Student: The target is an MDMPI C-terminal domain-containing protein from Actinomycetes, possibly just one domain of it: MLNEAVVHGFDAANAADRPADLDADIAAALISNHLAMLTSPTWEMQRPASAHAIRGTGQTLQWLATDTADDAGAWFVEQRPDGATWQPTTQQADVTVTGPARSLLLTLTRRLPLTDREATDISVDGDTDLAQHWLDNTAHVSG

The starting design is a 93-residue minibinder: SLEEKIRRLNFLIFRFLTLLEIYRKLAKLARETGSEKIKEAAKEVKKEVRRVARQVRELIIEILKENDGFDSEQKGMFYAIYDLVAYQEEFIA

A model of the two together, with the target as the first chain:
């Protein structure tokens, strides 16, 4: 009996029969890279209004993938007065957004609404407006 | 085949992210040490980052052109990857 996950060493989270699906671990890596950029001095210099908008008084957001290996799918974000930061940890937060890494990537890039009325596998617990504020000020990719 | 192109896409994204991390580390080390040798290595890795980024974007276009059976969520994923790669490339310029 062939185990489809074993066939794809790098993409172990995806079944071989779903050719259009991005590997969950790759989606998670894209999210981590995106957050690294959004909390960087370079991004702040080039997008100062957006960087200022995601500062705060210590508000916290947890993004949590349900289909990744180990801690590769945990992003704890804090909106500090001196800038947003993130850590690859799971902590109690003012809002927690949970779902498959692919769906989180789509949400973080505003290609899937946070509260999609069409069969969504994203769960939001807590201050939904805080999560929407983050998306409104960080998912603006030119083009 | 589509399956082969999706596997290649996943590989190229992984390669892109790996090279980008290497570039960031080399660039930081070059600034800290002042080493011209490390600075040149960073420039070479940056060139490779840009080349792989182009390969990712071109492969996405090829996949979308050759297949019309994708639903909106699947298309959205390809567009998201394309935009994220382009955006990251902009910030290492």
């Amino acid at each position: 009996m062939l185990n489809e996950a074993v066939v794809h060493g790098f993409d172990a989270a995806n079944a071989a029969d779903r050719p259009a699906d991005l590997d969950a671990d790759i989606a998670a890596a894209l999210i981590s890279n995106h957050l690294a950029m959004l909390t960087s001095p370079t991004w702040e210099m080039q997008r100062p209004a957006s960087a200022h908008a995601i500062r705060g008084t210590g508000q916290t957001l947890q993004w949590l993938a349900t289909d990744t290996a180990d801690d590769a799918g945990a992003w704890f974000v804090e909106q500090r007065p001196d800038g947003a930061t993130w850590q690859p940890t799971t902590q109690q937060a003012d809002v927690t957004v949970t779902g498959p890494a692919r769906s989180l990537l789509l949400t973080l890039t505003r290609r899937l609404p946070l509260t999609d009325r069409e069969a969504t596998d994203i769960s939001v617990d807590g201050d939904t407006d805080l999560a929407q504020h983050w998306l409104d000020n960080t998912a603006h990719v030119s083009g | 085949s589509l399956e082969e192109k999706i596997r290649r896409l996943n590989f190229l994204i992984f390669r892109f992210l790996t090279l980008l991390e290497i570039y960031r580390k080399l660039a930081k080390l070059a600034r800290e040490t002042g080493s011209e040798k490390i600075k040149e290595a960073a420039k070479e890795v940056k060139k490779e980052v840009r080349r792989v980024a182009r390969q990712v974007r071109e492969l996405i276009i090829e996949i979308l052109k050759e297949n019309d059976g994708f639903d909106s969520e699947q298309k959205g994923m390809f567009y998201a990857i394309y935009d994220l790669v382009a955006y990251q490339e902009e910030f290492i310029a």

How does it sit on the target?

Tutor: It binds in the model mainly through helices 1 and 3. On helix 1, I13, F14 and L17 cover the target's I26, A29 and L30. On helix 3, M77, I81 and L84 meet a largely nonpolar stretch including the target's L22, L105 and T109. Further along, Y87 and F91 lie against the target's M37 and W43, while D83 and E90 form salt bridges with its R111 and R47. All structures and binding outcomes here are computed, with none measured.

Student: The first trial is E3L, on helix 1. Which way does predicted binding move?

Tutor: Sharply downward. Neither glutamate nor leucine holds a steady target contact, yet the binder shifts and its I6 leaves the target's A20. The local contacts don't explain so large a drop. The starting design remains the current lead.

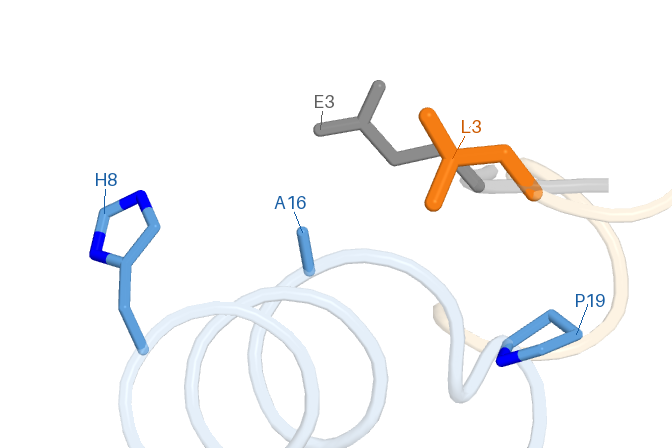
E3L near the target's H8, A16 and P19, with the old side chain gray, the new one orange and target residues blue. The close-ups each come from a single predicted structure, whose polar contacts are dashed; the text goes by what most predictions agree on, which may be fewer bonds.

Student: What is the predicted effect of Y87M, on helix 3?

Tutor: Positive. Tyrosine rests on the target's M37 and hydrogen-bonds to W43. Methionine gives up that bond but nestles against M37, W43 and H140. A smaller nonpolar side chain seems to suit this patch better than a phenol ring. This variant becomes the current lead.

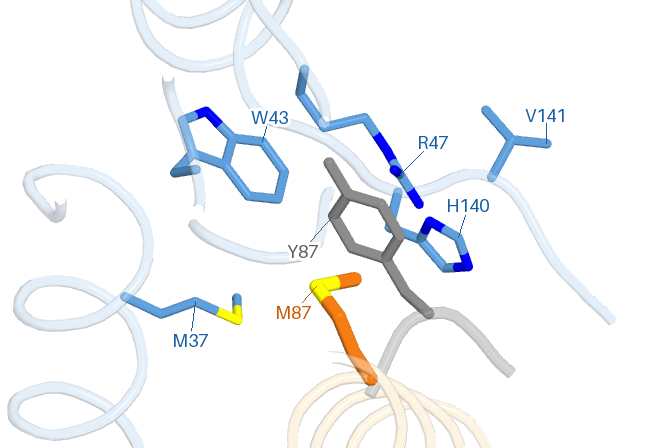
Y87M with the target's M37, W43, R47, H140 and V141.

Student: What's your verdict on M77I, also on helix 3: help, hindrance or neither?

Tutor: A predicted hindrance. Methionine reaches the target's L22, R102, L105 and L106, while the shorter, branched isoleucine keeps only L22 and L106. The binder's N10 and F14 also lose their hold on the target's D23 and I26. In this setting, those losses apparently outweigh a new hydrogen bond from F91's backbone to the target's Q46. The mutation is set aside.

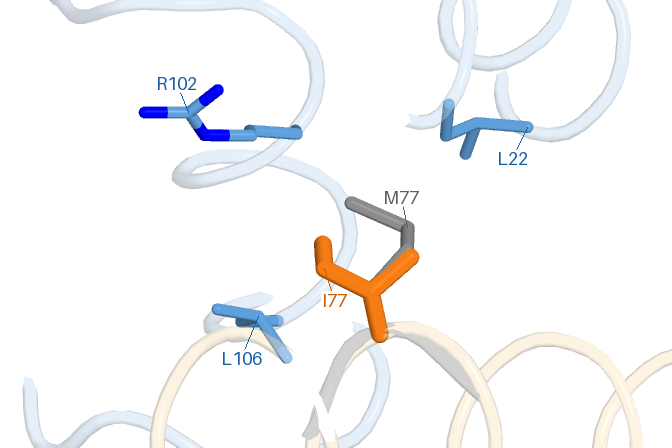
M77I with the target's L22, R102 and L106, the old binder laid onto the new pose.

Student: Is F91L, near the end of helix 3, worth it?

Tutor: Not for binding, as no change is expected. Leucine covers the target's M37, T42, W43 and Q46 as phenylalanine does, losing R47 but adding a backbone hydrogen bond to Q46. An aromatic ring appears unnecessary here. The current lead keeps F91.

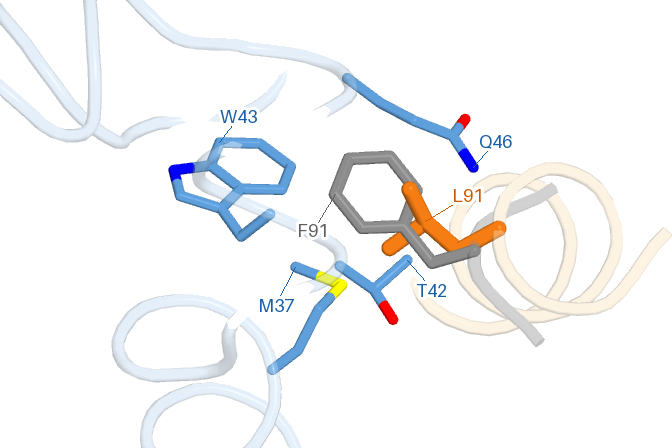
F91L with the target's M37, T42, W43 and Q46, the old binder laid onto the new pose.

Student: Does Q88S, on helix 3, move binding up or down?

Tutor: Neither, by prediction. In the current lead, glutamine only grazes the target's N33 and M37. Serine hydrogen-bonds to N33, but such a bond may do little more than replace one to water. It isn't carried forward.

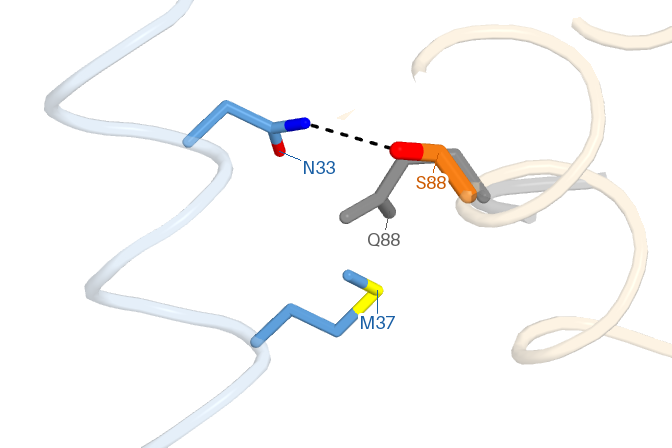
Q88S with the target's N33 and M37.

Student: What is the effect of L64Q, D68S and L84K together?

Tutor: Strongly negative in the prediction, and no reliable pose emerges. L64, on helix 2, and D68, in a loop, have no lasting target contact in the current lead. L84, on helix 3, sits against the target's H34 and T109, so burying a charge there is a plausible cause, though this trial can't separate the mutations. All three are dropped.

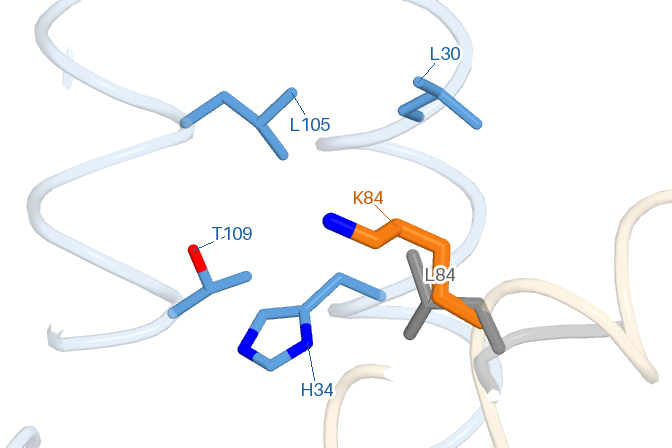
L84K with the target's L30, H34, L105 and T109.

Student: Is L64I alone a help or a hindrance?

Tutor: Neither, really, in the model. Both side chains stay clear of the target. The binder's I6 trades the target's P19 for D21, and N10 bonds to D21's backbone, with no evident benefit. The current lead stands.

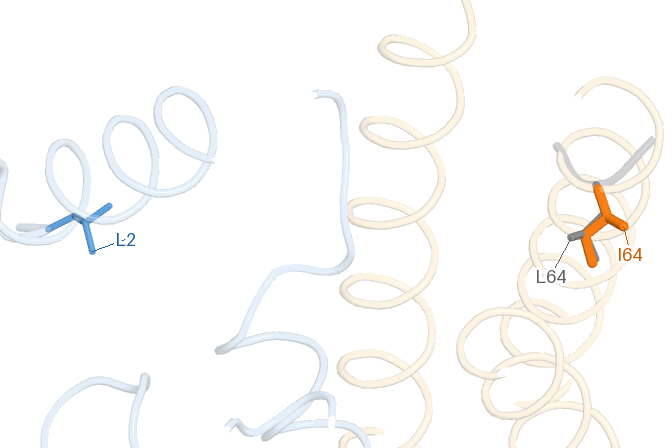
L64I with the target's L2.

Student: Would G69H, E73N and D83N be worth making together?

Tutor: Not for binding, which is predicted to stay about level. Loop position 69 is off the interface either way. On helix 3, N73 leaves the target's L106 and just brushes L112 and A119, while N83 exchanges the R111 salt bridge for contact with S142. That bridge seems dispensable here, although the mutations could offset one another. None is kept.

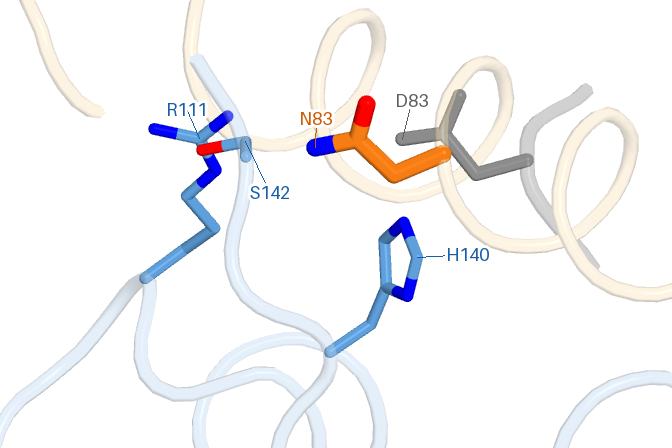
D83N with the target's R111, H140 and S142.

Student: In which direction does I6V, on helix 1, take binding?

Tutor: No real movement is predicted. Isoleucine touches the target's P19, and valine touches neighboring A20. This loop seems to accept either branched side chain, and I6 stays.

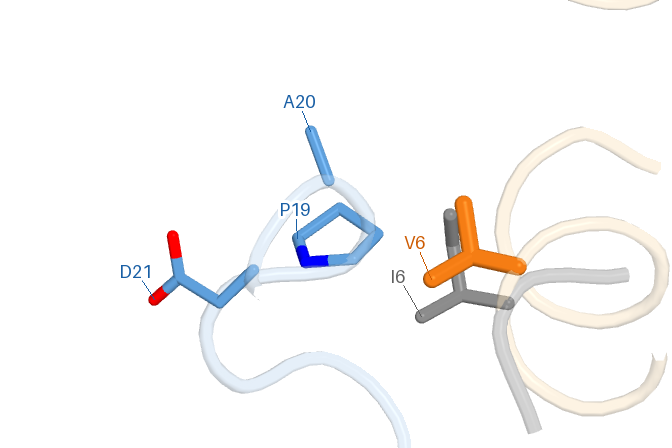
I6V with the target's P19, A20 and D21.

Student: And the effect of M87V?

Tutor: Neutral, as modelled. Valine retains the target's M37 and H140 but loses W43. That suggests modest nonpolar packing matters more at this position than reaching W43. The current lead keeps methionine.

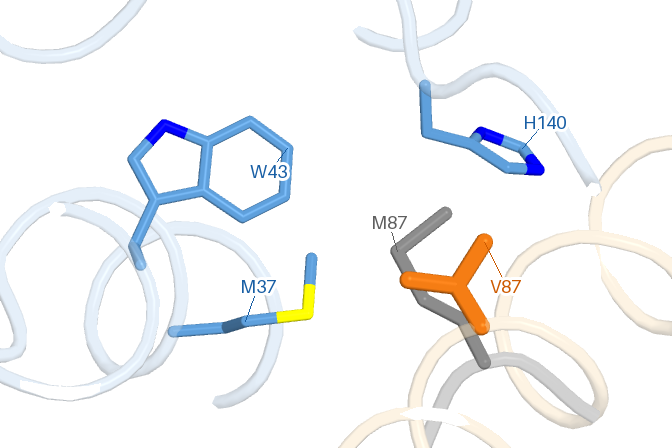
M87V with the target's M37, W43 and H140.

Student: What's the verdict on L84K by itself?

Tutor: A major hindrance in the prediction. Leucine's fit against the target's H34 and T109 gives way to a complex the model can't place with confidence. Lysine probably pays heavily for taking its charge out of water. This mutation suffices to reproduce the collapse seen with L64Q and D68S alongside it, and L84 stays.

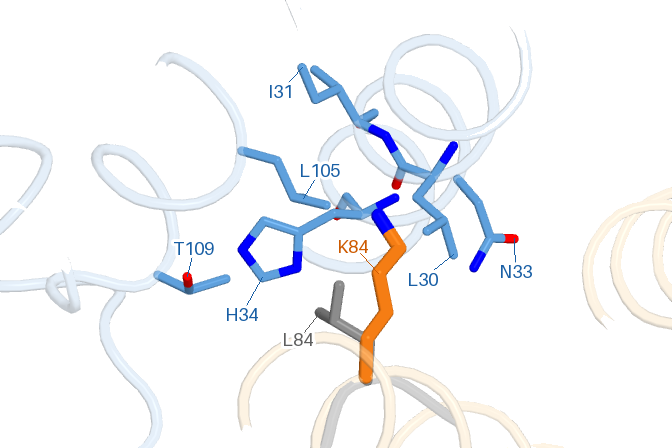
L84K with the target's L30, I31, N33, H34, L105 and T109, the variant laid onto the earlier design's pose.

Student: How about I13G, on helix 1? Worth it?

Tutor: Probably not, since binding is predicted to fall steeply. Isoleucine lies against the target's I26 and L30, whereas glycine has no side chain to offer and tends to weaken helices. The pose moves, and the binder's N10 loses its packing against the target's D23. A new bond from Q88 to the backbone of the target's N33 doesn't appear to compensate, so I13 is retained.

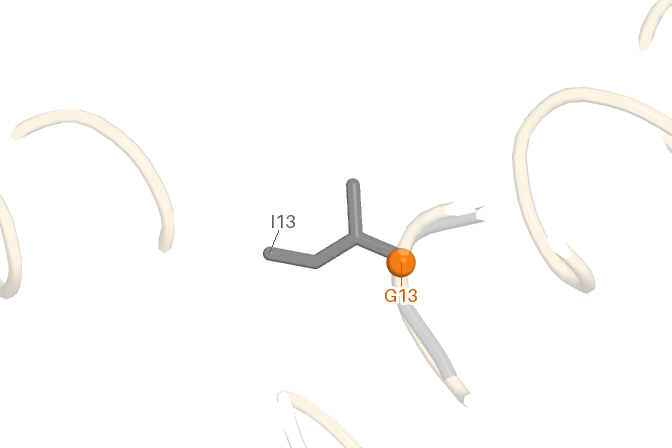
I13G, the old binder laid onto the new pose, with no target residue close enough to draw.

Student: For N10E, on the same helix, which way does binding go?

Tutor: Upward, by prediction. Both residues hydrogen-bond to the backbone of the target's D23, but glutamate packs against I26 instead of D23. Its extra length may let it combine that bond with nonpolar contact, and it also favors a helix more than asparagine does. The gain comes even though the binder's F14 and E73 lose contact with the target's I26 and L106. This is the new current lead.

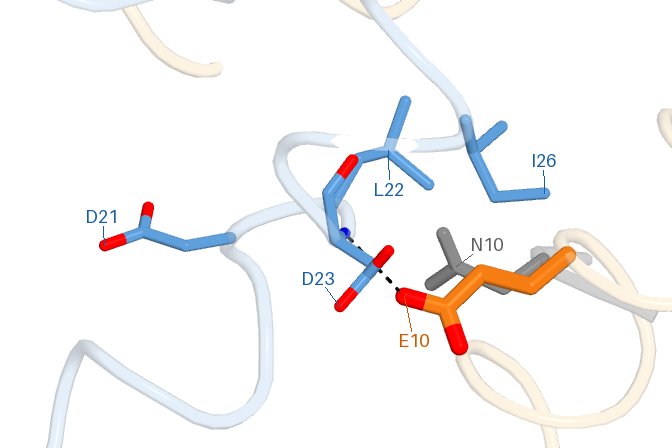
N10E with the target's D21, L22, D23 and I26.

Student: What effect does I81W, on helix 3, have?

Tutor: A strongly negative one is predicted. Isoleucine fits against the target's L22 and L30, while tryptophan meets I26 and L30 in a displaced pose. The binder's I6 leaves the target's A20, and E10 loses its bond to D23, although Q88 gains one to N33's backbone. The ring is probably too bulky for this space, and the current lead keeps I81.

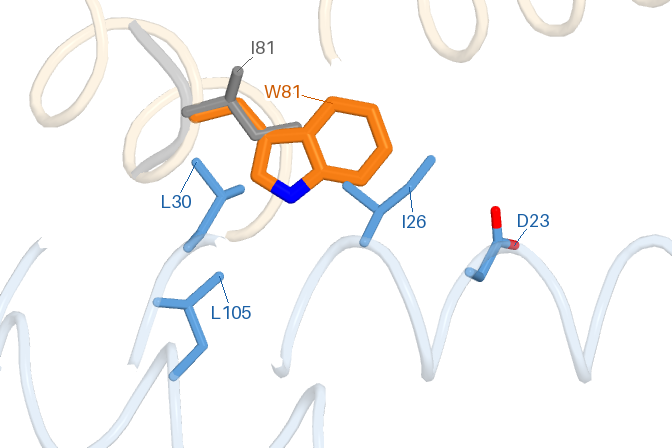
I81W with the target's D23, I26, L30 and L105, the old binder laid onto the new pose.

Student: Do M77I, Y79D and F91L together help, hinder or do neither?

Tutor: They help, in the prediction, and all three enter the current lead. On helix 3, Y79 leans on the target's R111, and D79 turns that contact into a salt bridge. I77 loses the target's L105 but this time holds R102 along with L22 and L106. L91 again gives up R47 and bonds to Q46 through its backbone. The binder's E73 also gains a salt bridge to the target's R102, and A80 settles against R111.

Since M77I alone is unfavorable and F91L neutral, it is tempting to credit Y79D. But it is never tried alone, and N10E is now present too, so the gain belongs to the combination.

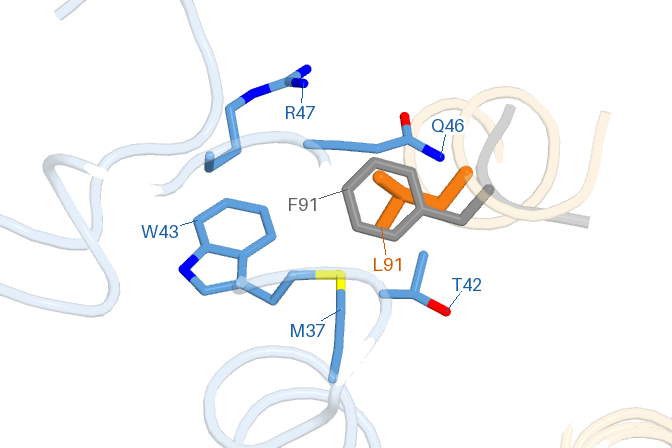
F91L with the target's M37, T42, W43, Q46 and R47.

Student: Is L91Y worth making?

Tutor: Probably not, as weaker binding is expected. Tyrosine keeps the target's M37, T42, W43 and Q46 but loses the backbone bond to Q46, and the binder's A80 slips off the target's R111. Phenylalanine lacks that bond too and matches leucine in the earlier setting, so the added hydroxyl may be what fits poorly. L91 stays.

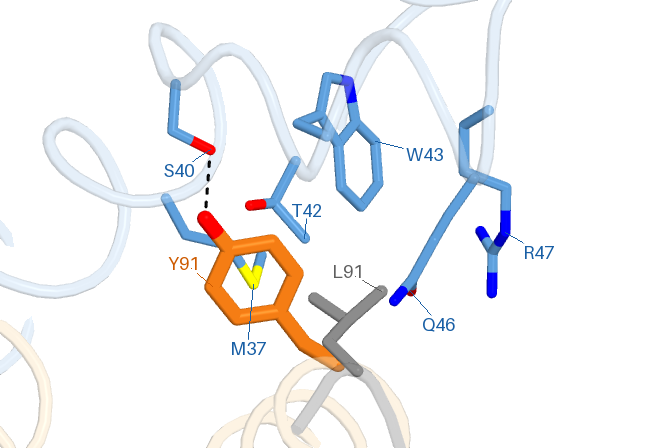
L91Y with the target's M37, S40, T42, W43, Q46 and R47.

Student: Does D83E shift binding in either direction?

Tutor: No shift is predicted. Either acid pairs with the target's R111, whose flexible side chain probably accommodates the extra length. The binder's E73 regains contact with the target's L106, to no clear advantage. The current lead is unchanged.

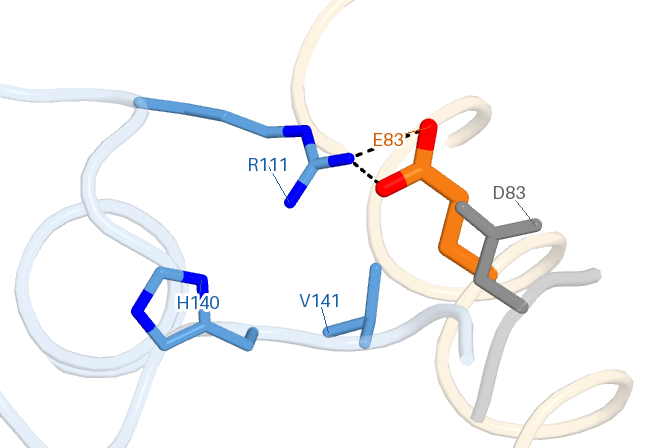
D83E with the target's R111, H140 and V141.

Student: Which design comes out best overall?

Tutor: The one carrying N10E, M77I, Y79D, Y87M and F91L. It is predicted to bind far better than the start, with a confidently modelled interface. Its sequence is: SLEEKIRRLEFLIFRFLTLLEIYRKLAKLARETGSEKIKEAAKEVKKEVRRVARQVRELIIEILKENDGFDSEQKGIFDAIYDLVAMQEELIA

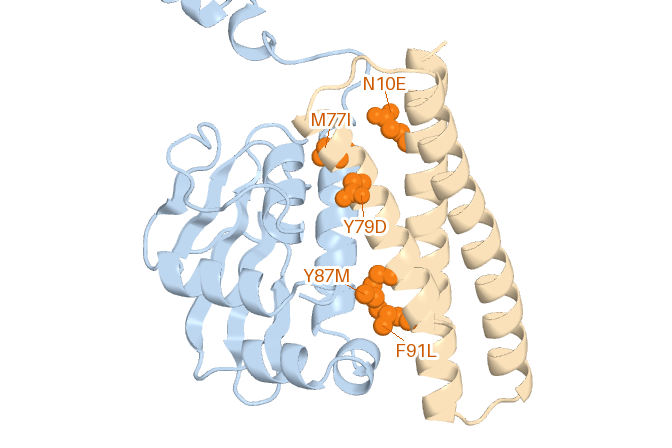
The whole final complex, with the target pale blue, the binder pale orange and side chains that differ from the start as orange spheres.

Student: So what does this target want from a binder?

Tutor: The predictions favor a core of medium-sized nonpolar side chains: I13 against the target's I26 and L30, I81 against L22 and L30, and L84 against H34 and T109. Around the target's M37, they favor methionine or valine at binder position 87, and leucine or phenylalanine at 91. Glutamate at 10 suits the target's D23 backbone and I26.

Acidic residues at binder positions 73, 79, 83 and 90 complement the target's R102, R111 and R47, though no single salt bridge is shown to be essential. Positions 6 and 88 tolerate the smaller side chains tried, while isoleucine at 77 is favored only as part of a combination.

The predictions argue against stripping the side chain from 13, crowding 81 with tryptophan, putting lysine at 84, or using tyrosine at 87 or 91. They also disfavor leucine at 3, even though that position makes no steady contact in the starting design.